Engineer: The target is the general stress protein from a Planctomycetota bacterium.

Target sequence: MTDTKDQQAIDQLPDLIRDLPVAMLVTCTPQGTLRGRPMVNINTHFQGDLWFLTHEDDPKVAEVRENPQVNVSFASANDRRYVSVSGKASVVQDHNRVALLWTDACEKWFPGGRQDPKLALLHIEVEYAEYWDEQTGVMTELSGLVKQVFQGEAEEQSAVEHEKLDLQKTK

Starting minibinder sequence: RRRRRRFDLSDEELIEEYKKIQKEFNKAHRATLSAARKTKNKEEIKIGKSILAILNKAEKDVEEFFLDLLDAQ

The predicted pose of the binder on its target:
């Protein structure tokens, strides 16, 4: 008999952010405050990391270089689905990768186009993720599972975190 | 010109081919999740997780391959 907790975990992780057009990125300022702003979502599904377009001279780039700790939130009120991701960001200046990740949605956010020499990427290596899906009543913390699947950490640690993450279905 | 390579595709054509492949990866992810949702068999769920891991790695490898092709142009 299949364990219901294992089925629920596999069902929700990869599609949580698909079709959510905007994410809120939160960075740490040099003054120790947290600042958020909208970012166009170019990620098609969750694979343990996230990518966002920015301009290399934007203040958020300097903030990330000083303190790489970030949070990214996705929310859909219509679907009642919410995702919170924490991890470390780095700045990547790679125009070919910009071209591969560029979507039509980017045009309104970056009117200079995908060949704009000021474009840069933020690459976020995810450390922890949480999601809430009111339609199924699932609340899950995926921090250990994300590290296990995408970052190559030990399997025993992932098993312990799986049990913790599967408690949300006890209505 | 970095190195002479036998790619007859322009940068724009390479980007379009990459996006077609990405759509197929998205379809494979959805199919794997759909199959895993239909079973309560613990071993079949483990297989689904393994397939997702393989797909994620392959997706990353394809991205790097296309980056290498664009760099060679």
């Amino acid at each position: 008999m299949t364990d219901t907790k294992d089925q629920q975990a596999i069902d929700q992780l990869p599609d949580l952010i698909r079709d959510l057009p905007v994410a809120m990125l939160v960075t740490c300022t040099p003054q120790g405050t947290l600042r958020g702003r909208p970012m166009v979502n170019i990620n098609t599904h969750f694979q343990g990391d996230l990518w966002f377009l920015t301009h290399e001279d934007d203040p958020k780039v300097a903030e990330v270089r000083e303190n790489p700790q970030v949070n990214v939130s996705f929310a859909s009120a219509n679907d009642r689905r919410y995702v919170s991701v924490s991890g470390k960001a780095s700045v990547v200046q790679d125009h070919n990768r910009v071209a591969l990740l560029w979507t039509d949605a980017c045009e309104k956010w970056f009117p200079g186009g995908r060949q704009d020499p000021k474009l840069a990427l933020l690459h976020i290596e995810v450390e922890y993720a949480e999601y809430w899906d009111e339609q199924t009543g699932v609340m899950t913390e995926l921090s250990g599972l994300v590290k296990q699947v995408f970052q190559g950490e030990a399997e025993e640690q992932s098993a312990v975190e799986h049990e913790k993450l599967d408690l949300q279905k006890t209505k | 010109r970095r190195r002479r390579r036998r790619f007859d595709l322009s940068d724009e054509e390479l980007i379009e081919e990459y996006k077609k492949i990405q759509k197929e990866f998205n379809k494979a992810h959805r199919a794997t999740l759909s199959a895993a949702r239909k079973t309560k068999n613990k071993e079949e769920i483990k297989i689904g997780k393994s397939i997702l891991a393989i797909l994620n790695k392959a997706e990353k490898d394809v991205e790097e391959f296309f980056l290498d092709l664009l760099d060679a142009q």

Analyst: Every structure and binding effect here is a computed prediction, not a measurement.

Engineer: What does L70F do in the binder's second helix?

Analyst: It is predicted to impair binding severely. Like leucine, phenylalanine rests against target N96 and L100, but the binder shifts and its N26 loses a hydrogen bond to target T44. The ring may be too bulky here.

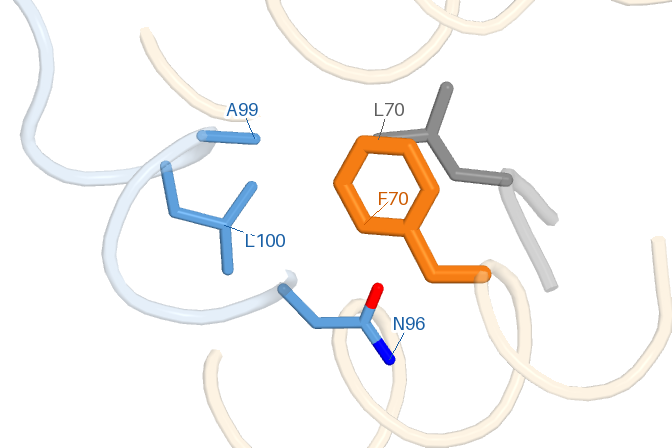
L70F near target N96, A99 and L100, with the old side chain gray, the new one orange and target residues blue. In every panel, a dashed line is a polar contact in that particular model; the discussion ignores those that don't recur across predictions.

Engineer: And L70Y?

Analyst: Predicted affinity decreases sharply. Tyrosine keeps target N96, reaches A99 and hydrogen-bonds to Q115, but leaves L100 as the binder moves. The new contacts apparently cannot replace leucine's fit.

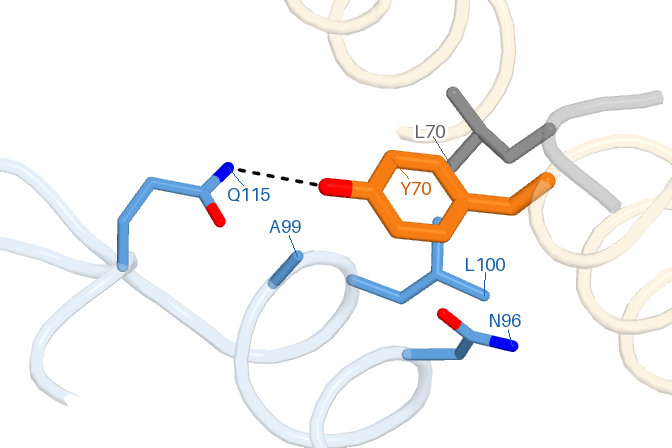
L70Y beside target N96, A99, L100 and Q115.

Engineer: What about Q22K, in the first helix?

Analyst: It is predicted to improve binding, and this becomes the working design. Glutamine has no consistent partner, and lysine only grazes target T44, so the contacts leave the gain unexplained.

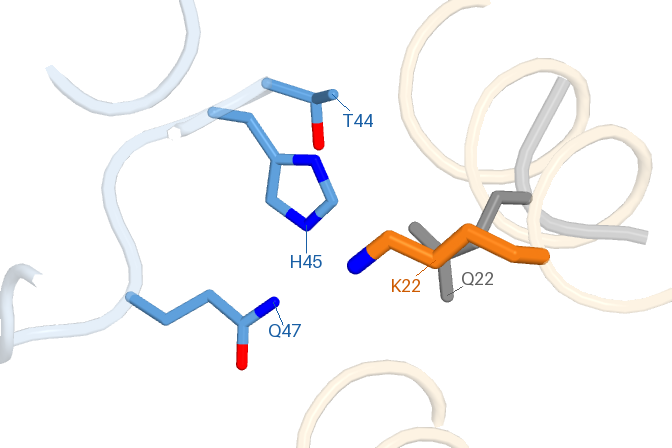
Q22K with target T44, H45 and Q47.

Engineer: How does N56Q fare in the second helix?

Analyst: It ranks lower than the working design. Asparagine lies against target Q47 and F150, while glutamine keeps only Q47 and the binder shifts. The same amide on a longer arm seems to fit less well.

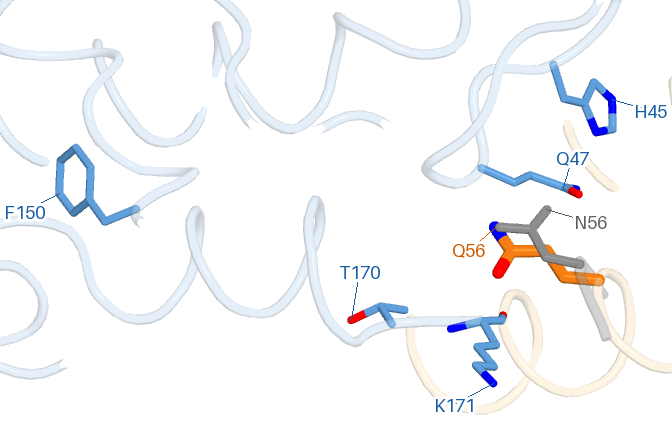
N56Q near target H45, Q47 and F150.

Engineer: What happens with R37K, in the first helix?

Analyst: Predicted affinity is about the same, so R37 stays. Arginine's salt bridge to target D11 and backbone hydrogen bond with Q7 disappear, and lysine sits near the target's positive R81. That suggests the lost contacts contribute little.

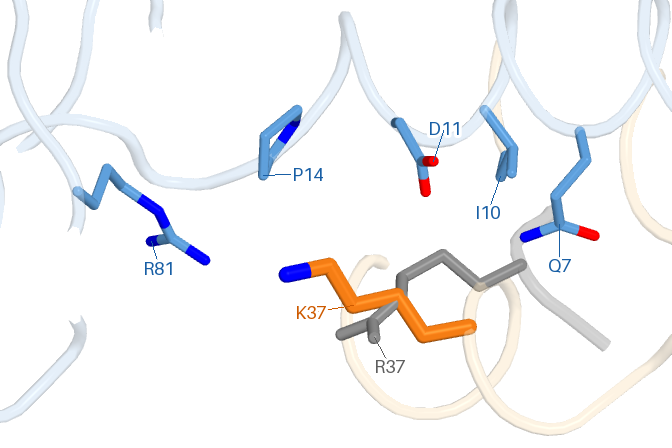
R37K among target Q7, D11 and R81.

Engineer: And L70A?

Analyst: That design underperforms badly in silico. Alanine still meets target N96 but no longer reaches L100, probably giving up useful hydrophobic contact.

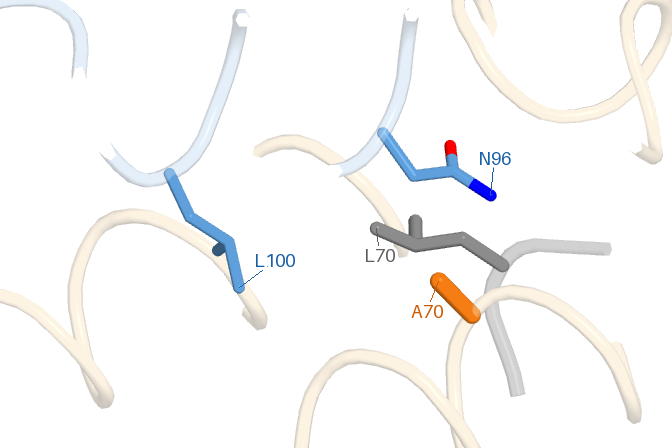
L70A beside target N96 and L100.

Engineer: What does K22R change?

Analyst: The ranking is essentially level, and lysine is retained. Where lysine skims target T44, arginine hydrogen-bonds to the backbone of target I42, L100 and L101. The binder also repositions and its N26 loses the bond to target T44, so gains and losses may cancel.

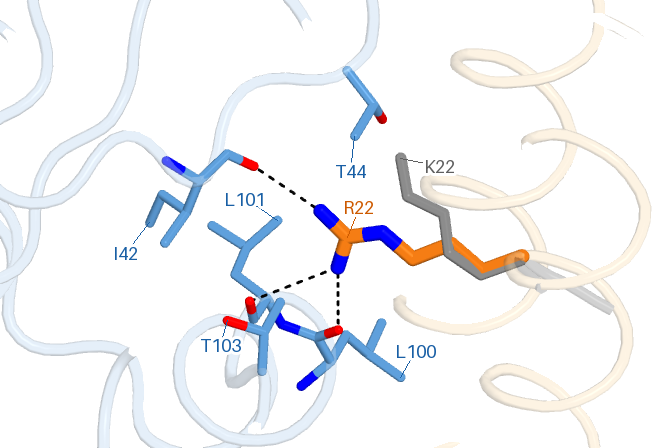
K22R near target I42, T44, L100 and L101, with the old binder overlaid on the new pose.

Engineer: How about E63K, in the second helix?

Analyst: It is predicted to diminish binding greatly. Glutamate forms a salt bridge with target R97, whereas lysine puts a positive charge beside that arginine. Repulsion plausibly explains both the decline and the accompanying shift in pose.

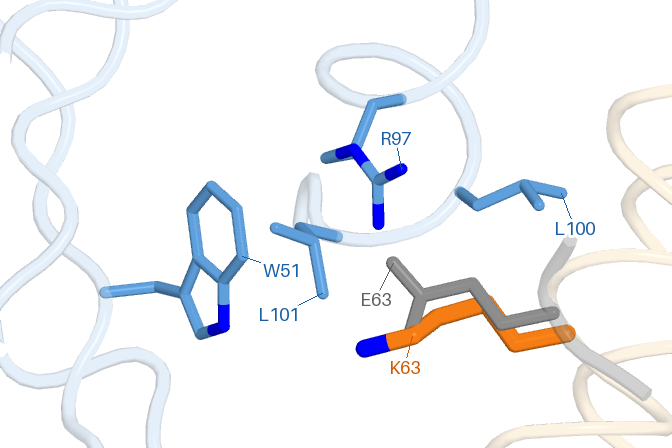
E63K with target W51, R97, L100 and L101.

Engineer: What comes of L70N?

Analyst: It ranks far lower. The binder cannot be placed reliably, so there are no new contacts to interpret. Asparagine is close to leucine in size but polar, which suggests that the spot against target N96 and L100 needs a nonpolar side chain.

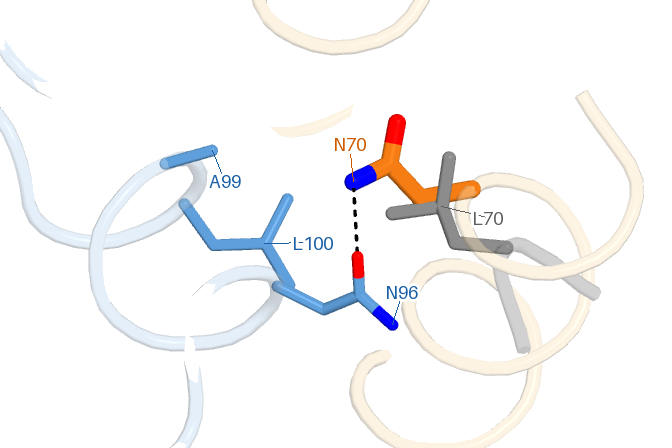
L70N with target N96, A99 and L100.

Engineer: And Y18R, in the first helix?

Analyst: Predicted affinity decreases steeply. Tyrosine lies against target L100, while the arginine design has no dependable modeled arrangement. A flexible, charged side chain is probably a poor substitute for a ring covering that leucine.

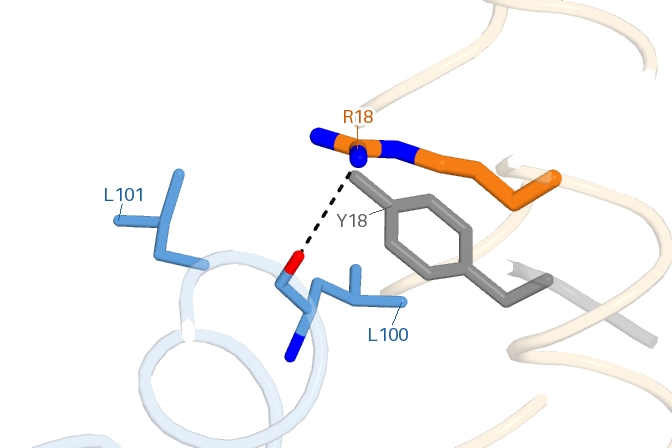
Y18R with target L100 and L101.

Engineer: What is the effect of L67A, in the second helix?

Analyst: The mutation is predicted to impair binding heavily. Leucine nestles against target N96, R97 and L100, which alanine hardly reaches. Binder F66 picks up contact with target L100, but apparently cannot make up for the missing bulk.

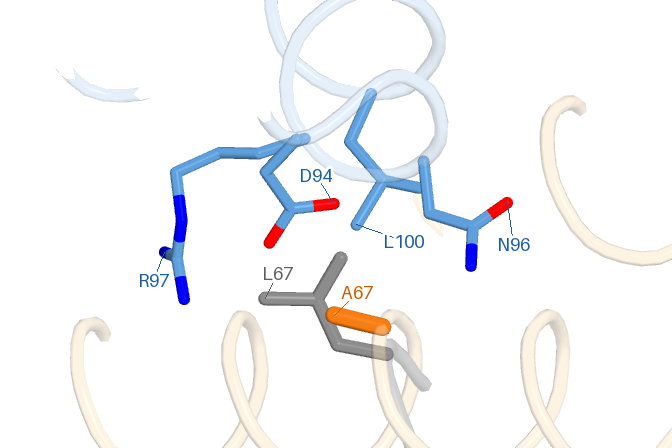
L67A near target D94, N96, R97 and L100.

Engineer: Where does K19H, in the first helix, rank?

Analyst: Higher, so it joins Q22K in the working design. Lysine hydrogen-bonds to the backbone of target W102, while histidine bonds to that of A99 and leans on L100. The binder also resettles, with its H29 moving from target H45 to R18 and its L52 meeting target D15. The gain could come from covering L100, from the new pose, or both.

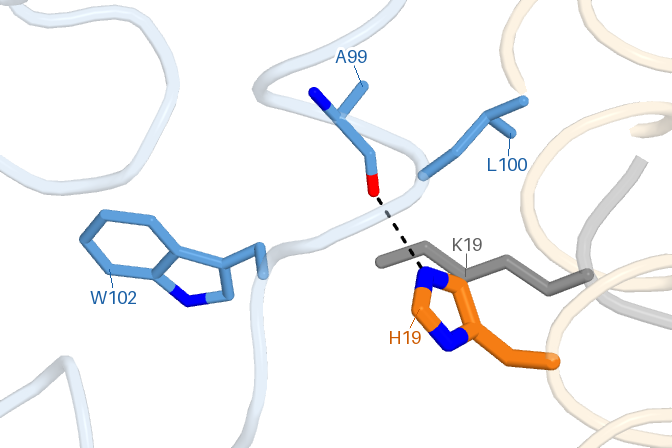
K19H beside target A99, L100 and W102.

Engineer: What does L70Y do on this background?

Analyst: It again ranks far lower. Tyrosine keeps target N96 but loses L100, and binder H19 stops resting on L100 as its hydrogen bonds to the target backbone rearrange. Across all the variants at position 70, leucine's size and nonpolar character both seem to matter.

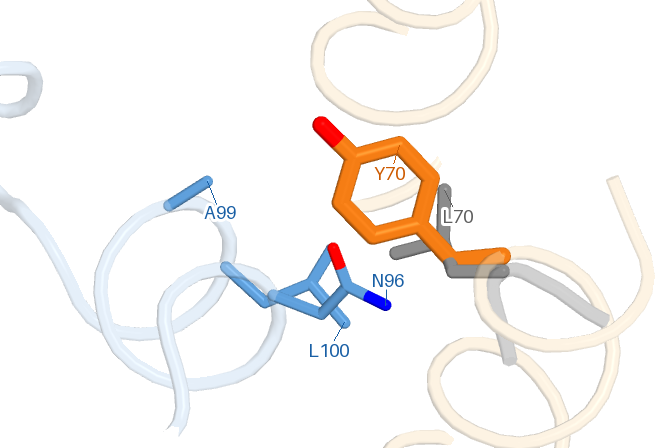
L70Y near target N96, A99 and L100.

Engineer: And L33K, in the first helix?

Analyst: Predicted binding hardly changes, and L33 stays. In the current pose leucine only brushes target V138. Lysine makes salt bridges with target D15 and D19, but nearby target R81 and the cost of shedding water from charged groups may offset them.

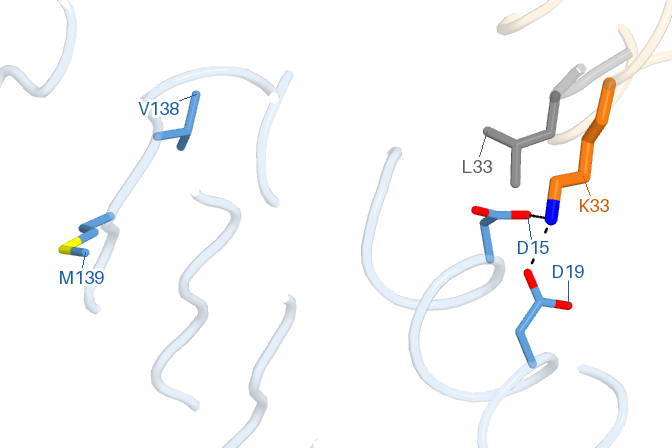
L33K among target D15, D19, V138 and M139.

Engineer: How does E63F compare?

Analyst: It is predicted to boost binding and is carried forward. By this stage glutamate contacts and hydrogen-bonds to target H45, without its earlier salt bridge to R97. Phenylalanine fits against target H45, R97, L100 and L101, while binder R37 gains a salt bridge to target D19. A neutral ring probably fills this partly hydrophobic site without the repulsion that lysine brings.

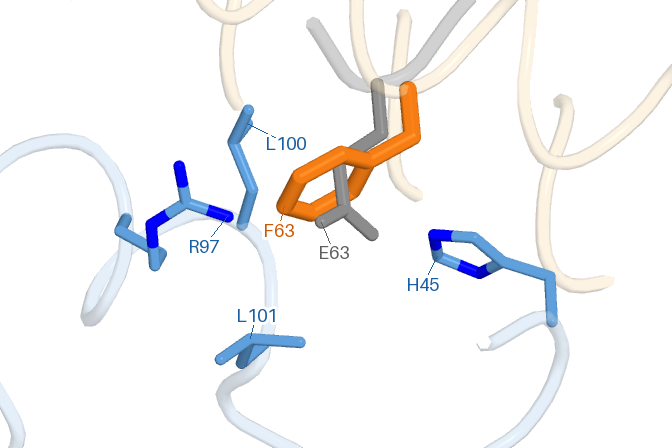
E63F with target H45, R97, L100 and L101.

Engineer: What about F63P?

Analyst: It underperforms by a wide margin in silico. The ring's contacts shrink to a faint touch on target L100, and the binder shifts. Proline also lacks the backbone hydrogen needed for regular helical bonding, so it may distort the second helix.

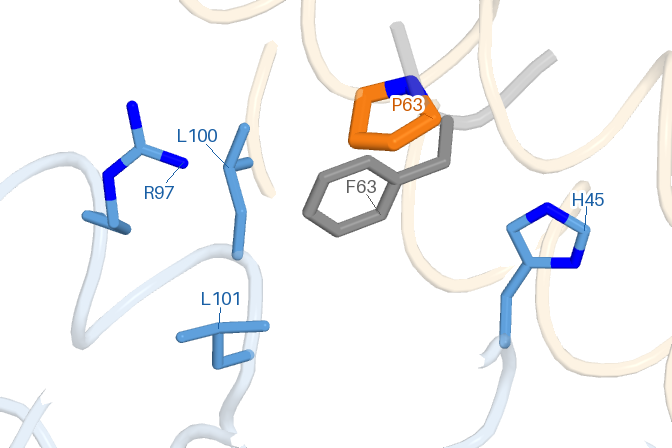
F63P beside target H45, R97, L100 and L101.

Engineer: Which design is best overall?

Analyst: The one carrying K19H, Q22K and E63F. It ranks far higher than the start, and its interface is predicted with confidence.

Its sequence: RRRRRRFDLSDEELIEEYHKIKKEFNKAHRATLSAARKTKNKEEIKIGKSILAILNKAEKDVFEFFLDLLDAQ

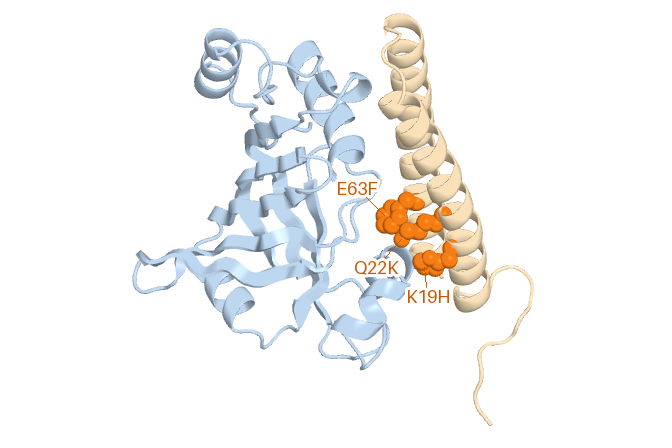
The final complex, with the target pale blue, the binder pale orange and the side chains changed by K19H, Q22K and E63F as orange spheres.

Engineer: What does this target want from a binder?

Analyst: The predictions favor close, largely nonpolar coverage of target L100 and its neighbors. From the binder's first helix, that means tyrosine at 18 and a histidine at 19 that also hydrogen-bonds to the target backbone. From the second, it means phenylalanine at 63 and leucines at 67 and 70.

Polar contacts lie alongside this patch. Binder position 22 takes lysine or arginine about equally well, and in the final model lysine bonds to the backbone of target L100 and L101. Binder N56, preferred over glutamine in an earlier pose, ends up bonded to target D15. Salt bridges appear less decisive at binder positions 33 and 37, where adding or removing them barely alters predicted affinity.

The predictions argue against alanine at binder position 67, an aromatic, tiny or polar residue at 70, arginine at 18, and lysine or proline at 63.